The target is Peptidase M15A.

Target sequence: MSHAAAGDWRQGLLLRDRFIHLKRPQSKEEIEVCYWRHGLGWDVKGYLAACHLMRDVKFDRQHQIDPVLLDTLYIMQHWLKAYGLPHEIQILSGYRTPEHNAKLEGAAKNSMHLQGRAADVHIPGMAPGVLSNMAKMIGIGGVGLYQDRGFIHVDTGPVRAWQSKKRKG

Starting minibinder sequence: DLKKLVKKILKIAKKYLKAKKNGDPDAKKYADEFTELFKELLLNNKDGDELDFISDETLIYLFKIMFDILFEFRQ

Here is the predicted structure of the unmutated complex.
């Protein structure tokens, strides 16, 4: 149980075997795994598969992924799937090595990606603004909306939200 | 149009919450109506800006109700 202080709906969704389906476009990898078994705890093989998928692909380096981040993605996907909405989570960025992060413009905020606590994601068929508001409702950590680039950032740090400015021609 | 749809969704949300609080069996009916209409709203926003007239606070409120419905009727 990773979110004991969440509202009633979060606890209800988390008291289950937690399956997650993730794609990594960068590496063309895809997993569908159970990372938590209700009554038994973590499924180590599923958790490690998620860590591998969310690794720094550029530098081929893994890090422990905060299980609470997986819970956030699971809640989003479970809800969308339950209502027959598009729910294919594509991980655009997960863990970043310090070297990788230092080379990215705009990554200066003690990035949660350095700690395995953040993911940049999109879901084809779902507007980033809609996903951003869903993640804010879940309320576990930071949520960034990158409308022009078509993705959101979610993390397990302090609850906060921001929006990248749209470019105008 | 989408503004009329949002007004209808908000009215159904109020009916759902009242029915749920009172233990009214119609809560399920209102939950189903809300779900159908909110799903329609979300699917009509494929370009990402058609819902910009709705405040973030309103969308978060609607998601809160939708998540509450999932917990209440889908466990």
């Amino acid at each position: 149980m990773s979110h004991a202080a969440a509202g009633d709906w979060r606890q209800g969704l988390l008291l289950r075997d937690r399956f997650i389906h993730l794609k990594r476009p960068q590496s063309k990898e895809e997993i569908e795994v159970c990372y938590w078994r209700h009554g038994l705890g973590w499924d180590v093989k599923g958790y490690l598969a998620a860590c591998h998928l969310m690794r720094d692909v550029k530098f081929d380096r893994q890090h422990q992924i905060d299980p609470v981040l997986l819970d956030t993605l699971y809640i989003m996907q479970h809800w969308l799937k339950a209502y027959g909405l598009p729910h294919e989570i594509q991980i655009l960025s997960g863990y970043r090595t310090p070297e990788h992060n230092a080379k990215l413009e705009g990554a200066a905020k003690n990035s949660m990606h350095l700690q395995g606590r953040a993911a940049d994601v999109h879901i084809p068929g779902m507007a980033p603004g809609v996903l951003s508001n869903m993640a804010k409702m879940i309320g576990i950590g930071g949520v960034g909306l990158y409308q022009d680039r078509g993705f959101i950032h979610v993390d397990t740090g302090p609850v906060r939200a921001w929006q990248s400015k749209k470019r105008k021609g | 149009d989408l503004k009329k749809l949002v007004k209808k969704i908000l009215k159904i949300a109020k009916k759902y919450l009242k029915a749920k609080k009172n233990g009214d069996p119609d809560a399920k009916k209102y939950a189903d109506e809300f779900t159908e209409l909110f799903k329609e709203l979300l699917l009509n926003n494929k370009d990402g800006d058609e819902l910009d007239f709705i405040s973030d606070e309103t969308l978060i409120y609607l998601f809160k109700i939708m998540f509450d419905i999932l917990f209440e009727f889908r466990q």

Every structure and every effect on binding described here is computed, not measured.

Step 1 is F67Y+L70W, both in binder helix 3. F67 rests against target W9, I75, W79, M134 and I138. L70 touches target L13, W79 and Y83, and its backbone hydrogen-bonds to Y83. Predicted binding places the variant far below the parent, which is the starting design. No reliable bound arrangement emerges. A hydroxyl in a greasy pocket, an oversized indole at 70, or both could be responsible.

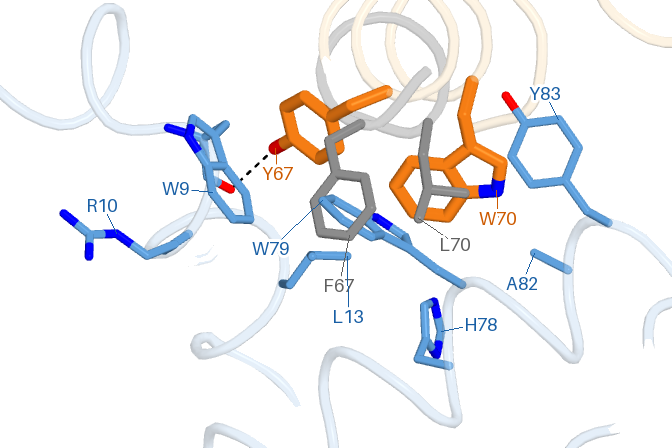
F67Y+L70W near target W9, L13, W79 and Y83, with old side chains in gray, new ones in orange and target residues in blue. Each close-up shows one of several predicted models, with close polar atoms joined by dashes; the description keeps to bonds found in a majority of the models.

Step 2 is D47K+F71I+E72N+R74K. D47 and E72 have no lasting target contact, F71 lies on target D8, W9 and G12, and R74 touches target Y83 and hydrogen-bonds to the A82 backbone. Together the mutations have a roughly neutral influence on predicted binding, and the parent stays. The K47 backbone bonds to target Q147, while I71 loses contact and K74 keeps only Y83. Small gains and losses may cancel.

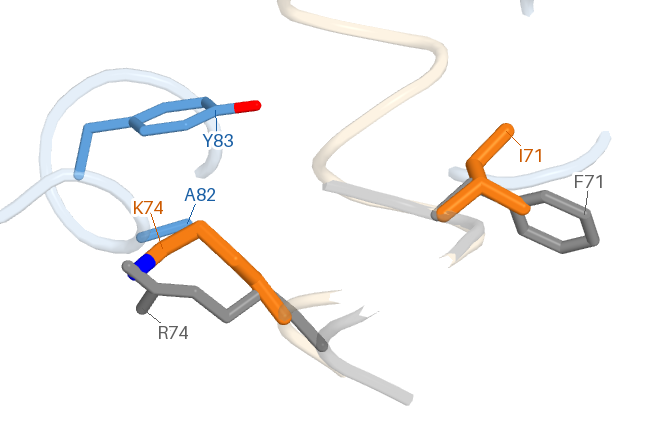
R74K+F71I with target A82 and Y83, the old binder overlaid on the new pose.

Step 3 is K64I+L70V. In helix 3, K64 leans on target M137, and L70 on target L13, W79 and Y83. The variant's modelled grip is about as tight as before, so it is not kept. I64 retains M137 and adds target A4, while V70 trades L13 for target A82 and loses its backbone hydrogen bond. A smaller aliphatic residue seems tolerable at 70, at least in this pairing.

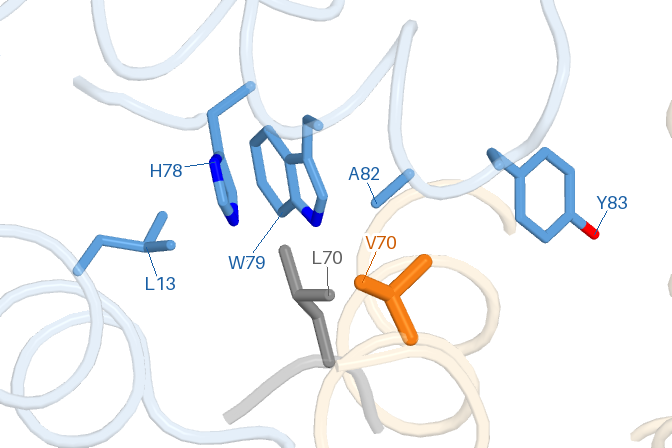
L70V beside target L13, H78, W79, A82 and Y83.

Step 4 is L42F+I60Y. L42, in helix 2, meets target W79 and V130, and I60, in helix 3, meets target N133, K136 and M137. The prediction puts this pair far below the parent. The binder cannot be placed with confidence. Both mutations replace an aliphatic side chain with a larger, rigid ring, so crowding is a plausible cause.

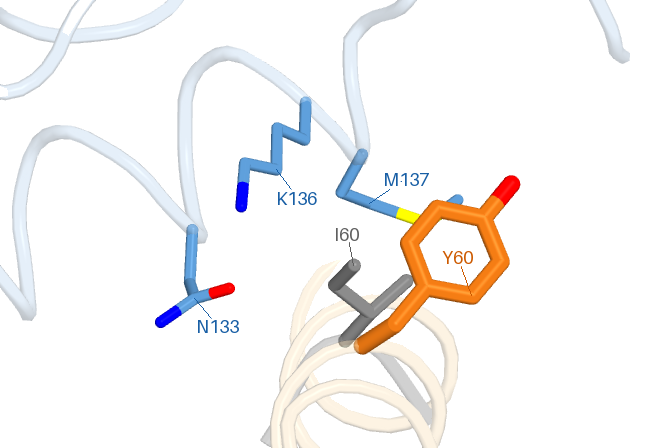
I60Y with target N133, K136 and M137, the variant overlaid on the parent's pose.

Step 5 is L42F+M66I+F67Y+L70V. Each of the original residues touches target W79, and M66 and L70 also touch target Y83. These mutations are predicted to strongly disfavor binding. There is no trustworthy complex to inspect. L42F and F67Y each recur from an earlier unfavorable variant, which casts suspicion on them without isolating either.

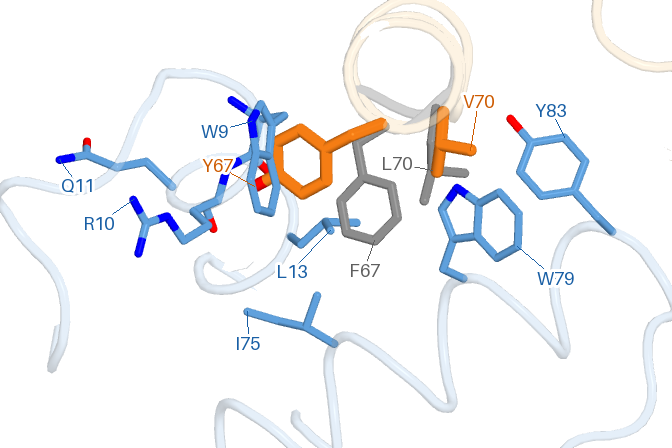
F67Y+L70V with target W9, L13, I75, W79 and Y83, the variant overlaid on the parent's pose.

Step 6 is K39M+F71N. K39, in helix 2, lies along target L85 and hydrogen-bonds to the Y83 backbone, while F71 covers target D8, W9 and G12. The predicted grip is far looser than before, and the binding mode is uncertain. Methionine cannot donate lysine's hydrogen bond, and asparagine offers little nonpolar surface. Either loss could matter.

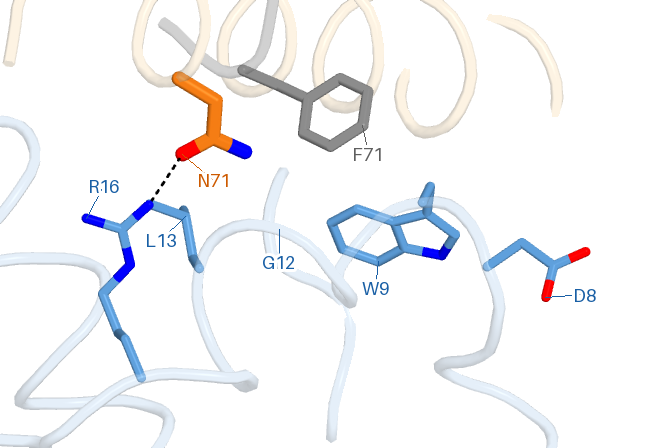
F71N beside target D8, W9, G12, L13 and R16.

Step 7 is I12V+M66G. I12, in helix 1, makes no persistent contact with the target, while M66 presses on target W79 and Y83. Predicted binding places the variant far above the parent, and it becomes the new parent. The G66 backbone now hydrogen-bonds to both aromatic residues, and binder L70 lets go of Y83. Glycine usually costs helix stability, but here removing the side chain probably lets the indole NH and phenol OH reach the backbone. V12 stays out of contact, though its share is not separately tested.

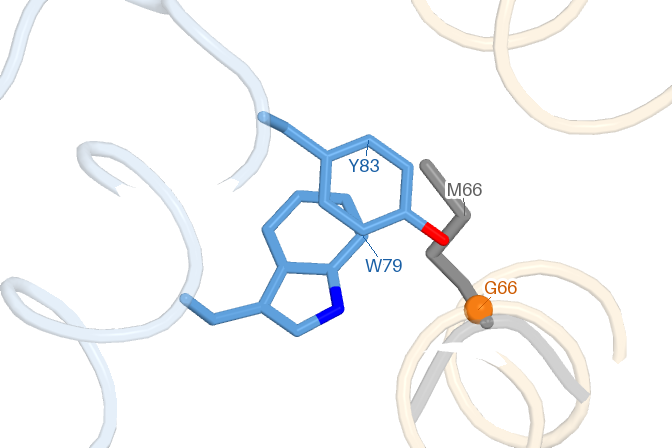
M66G with target W79 and Y83.

Step 8 is T35K+L42R, both in helix 2. T35 touches target Y83, and L42 sits against target W79 and V130. The pair is computed to strongly disfavor binding and is dropped. K35 still reaches Y83, but R42 moves to target L85 and P86, and binder G66 loses its bond to W79. A charged side chain likely suits the nonpolar site at 42 poorly.

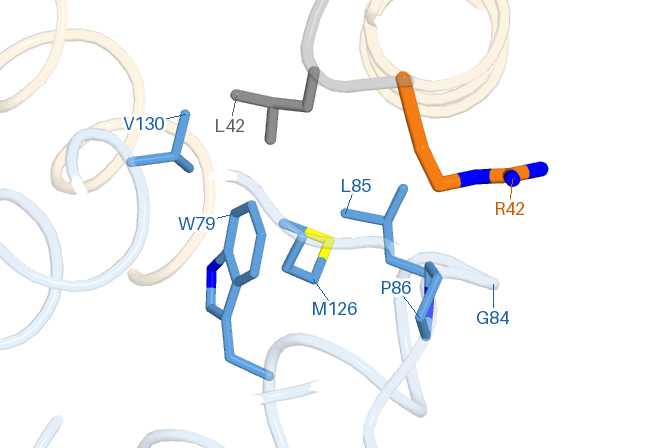
L42R among target W79, G84, L85, P86, M126 and V130.

Step 9 is G66Y+R74Q. G66 bonds through its backbone to target W79 and Y83, and R74, in the tail, has no stable contact in this parent. The expected grip is much looser than before. No dependable pose is found, but a tyrosine at 66 would plausibly take up the room that the target's rings need to approach the helix.

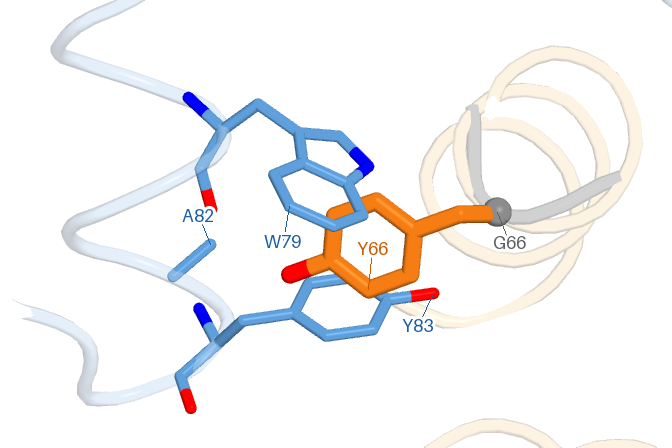
G66Y with target W79, A82 and Y83, the variant overlaid on the parent's pose.

Step 10 is T35G+F71I. T35 contacts target Y83, and F71 spreads over target G7, D8, W9 and G12. The prediction ranks the pair above the parent, and both mutations are carried forward. G35 only grazes Y83, and I71 settles on target W9, G12 and L13. Binder Q75 gains hydrogen bonds to target R16 and the G12 backbone, so the end of helix 3 may be seated better. F71I was also part of neutral step 2, so any benefit from it probably depends on its surroundings.

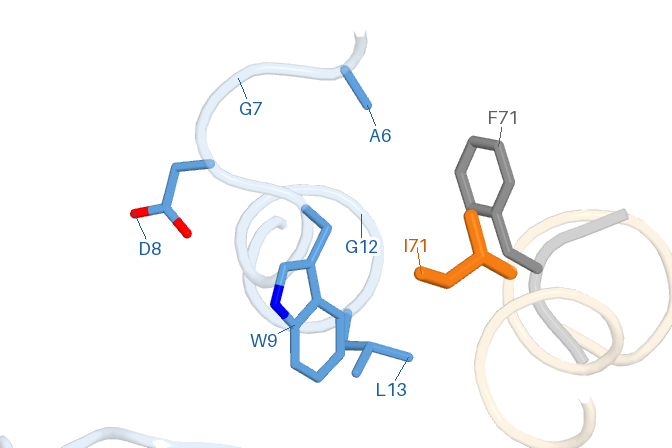
F71I beside target G7, D8, W9, G12 and L13.

Step 11 is I60E+L70F. I60 lies across target N133, K136 and M137, and L70 now touches target L13 and W79. The mutations are predicted to weigh heavily against binding, and no convincing complex forms. Glutamate could in principle pair with K136, but it gives up nonpolar packing on M137. Phenylalanine at 70, like tryptophan earlier, may be too bulky.

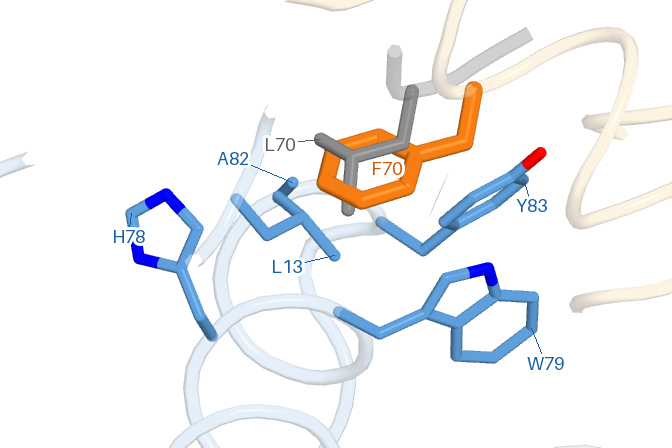
L70F with target L13, H78, W79, A82 and Y83.

Step 12 is F38Y+L43V+K64G+F67V. F38 touches target W79, L43 target L85, and K64 target M137. F67 fills the target pocket lined by W9, L13, I75, W79, M134, M137 and I138. The modelled grip is far looser than before, with no well-defined pose. Most of these mutations remove packing surface. An underfilled pocket at 67 is a likely contributor, though the effects cannot be separated.

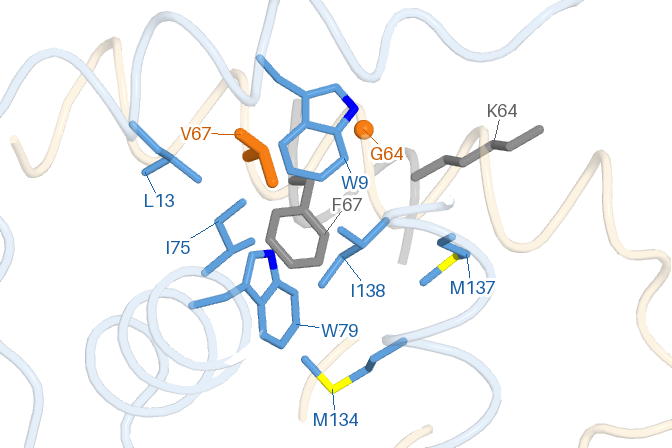
F67V+K64G with target W9, L13, I75, W79, M134, M137 and I138.

Step 13 is G48M+D56V. G48, in the loop before helix 3, brushes target A127 and Q147. D56 hydrogen-bonds to target N133 and forms a salt bridge with target K136. Computed binding falls below that of the parent, which stays. M48 gains packing on target P128 and Q147, but V56 hardly reaches N133 or K136. The added loop contact apparently does not repay the lost polar interactions.

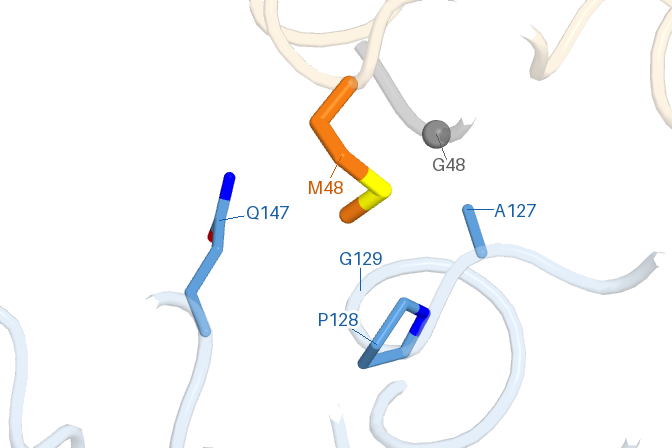
G48M near target A127, P128, G129 and Q147.

Step 14 is F38V+K64I. F38, in helix 2, rests on target W79, and K64 on target M137. The pair disfavors predicted binding and is set aside. V38 scarcely reaches W79, binder G66 loses its bond to that residue, and I64 keeps M137. Since K64I appeared in a neutral variant, loss of the ring at 38 is the likelier cause, perhaps because it helps position W79.

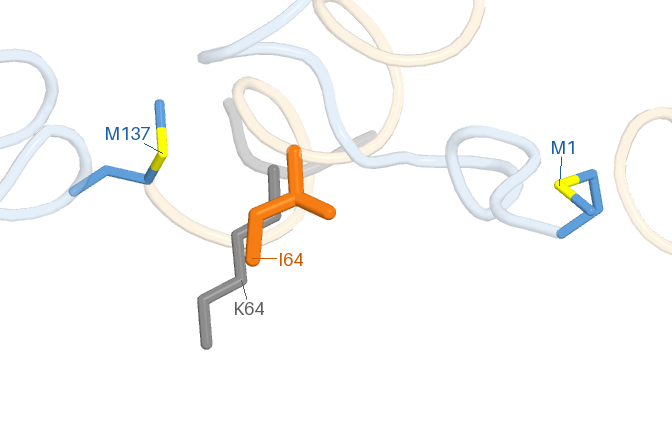
K64I with target M1 and M137.

Step 15 is L70K+R74F. L70 contacts target L13 and W79, and R74 lies against target Y83 in this parent. The predicted grip is much looser than before. The binder shifts, leaving K70 touching only target A82 and F74 without a regular partner, and the bond from binder G66 to W79 disappears. Putting a charge between nonpolar target residues may be what displaces the helix.

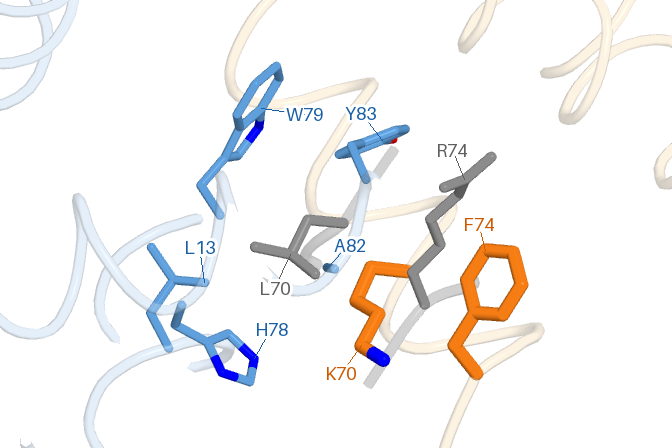
L70K+R74F beside target L13, H78, W79, A82 and Y83.

Step 16 is D24S+K46P+L59M+R74K. Loop residues D24 and K46 have no sustained target contact, L59 touches target N133, and R74 touches target Y83. Predicted binding places this set above the parent, and all four mutations are kept. P46 nestles against target G125 and makes a backbone-to-backbone hydrogen bond with target A127. M59 keeps N133, K74 adds target A82, and S24 remains out of contact. Proline may hold the loop in a shape that fits the target, but no variant tests it alone.

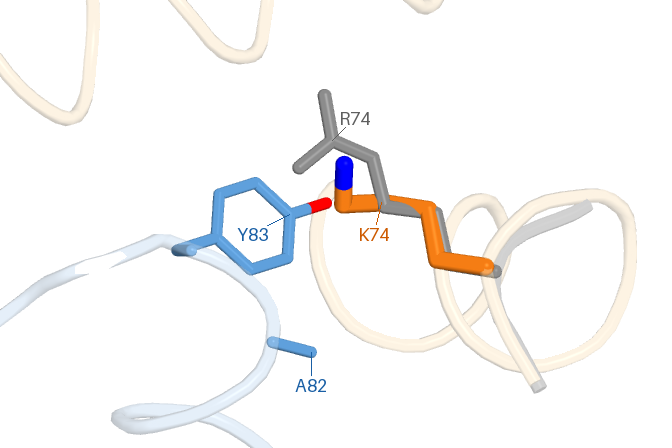
R74K with target A82 and Y83.

Step 17 is G66I+F67L. G66 has its backbone bonds to target W79 and Y83, and F67 occupies the neighboring hydrophobic pocket. The mutations are predicted to strongly disfavor binding. I66 touches both rings but loses the bond to W79, and binder F38 and L42 also lose contact with W79. L67 reaches only target W9, W79 and M137. The variant seems to add bulk where there is no room and remove it where it is needed.

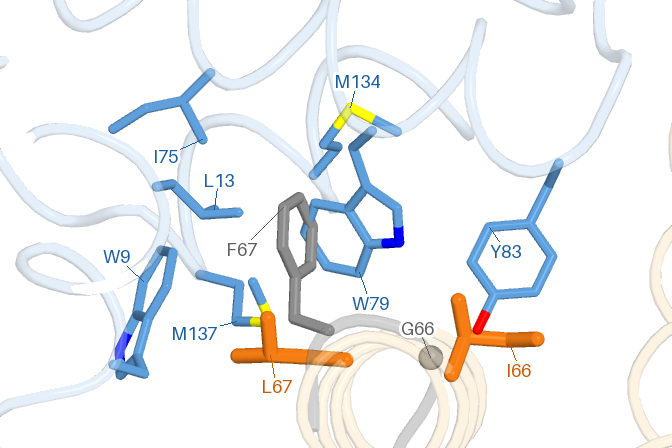
F67L+G66I among target W9, L13, I75, W79, Y83, M134 and M137.

Step 18 is M59L+G66M, restoring two starting residues. M59 rests on target N133, and G66 bonds to target W79 and Y83. The computed grip is far looser than before, and the parent stays. L59 still touches N133, but M66 keeps only Y83, and binder F38 comes off W79. This mirrors step 7 with a different accompanying mutation, supporting the inference that a side chain at 66 obstructs close approach.

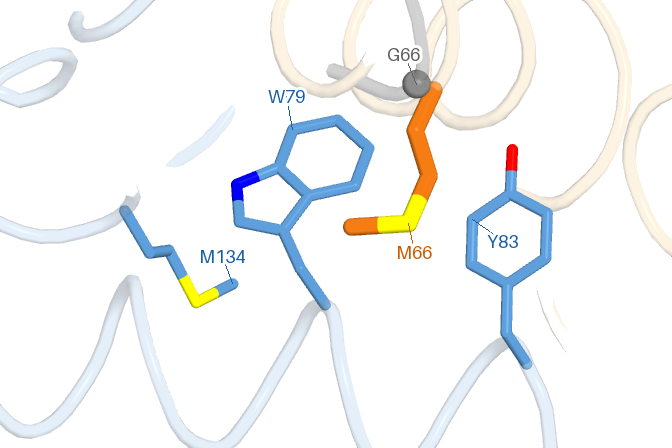
G66M with target W79, Y83 and M134.

The best design overall is the parent from step 16, which is predicted to bind far better than the start and has a confidently modelled interface. It carries I12V+D24S+T35G+K46P+L59M+M66G+F71I+R74K.

Final sequence: DLKKLVKKILKVAKKYLKAKKNGSPDAKKYADEFGELFKELLLNNPDGDELDFISDETMIYLFKIGFDILIEFKQ

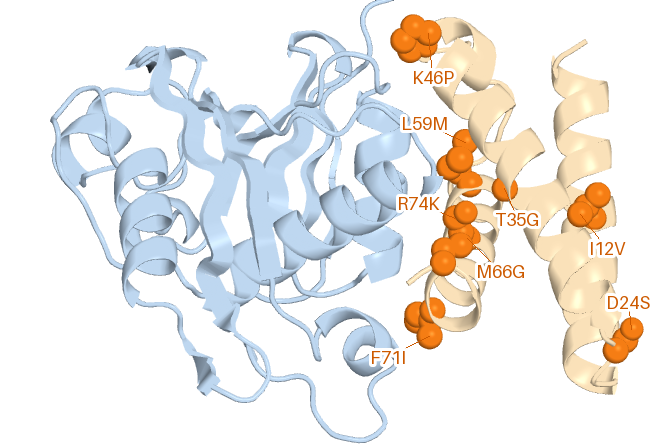
The whole final complex, with the target in pale blue, the binder in pale orange and side chains that differ from the start as orange spheres.

The predictions favor a binder that fits closely around target W79 and Y83 and fills the adjacent hydrophobic pocket. Because mutations always came in groups, the preference at each position is an inference. The best supported is glycine at binder 66, whose backbone bonds to both aromatic residues. Phenylalanine suits 67 in the pocket and 38 against W79. Binder F63, never varied, covers target W79, V130, N133, M134 and M137. Medium aliphatic side chains at binder 42, 43, 60, 70 and 71 complete the nonpolar face.

At the rim, the favored design keeps aspartate at 56 for target N133 and K136, and lysine at 39 along target G84 and L85. It has proline at 46 beside target G125 and A127. Binder D52 pairs with target K166, and binder Q75 bonds to target G12, R16 and H78. The predictions argue against a side chain at 66, smaller residues at 38 or 67, tyrosine at 67, aromatic or charged residues at 42, 60 or 70, and loss of the carboxylate at 56.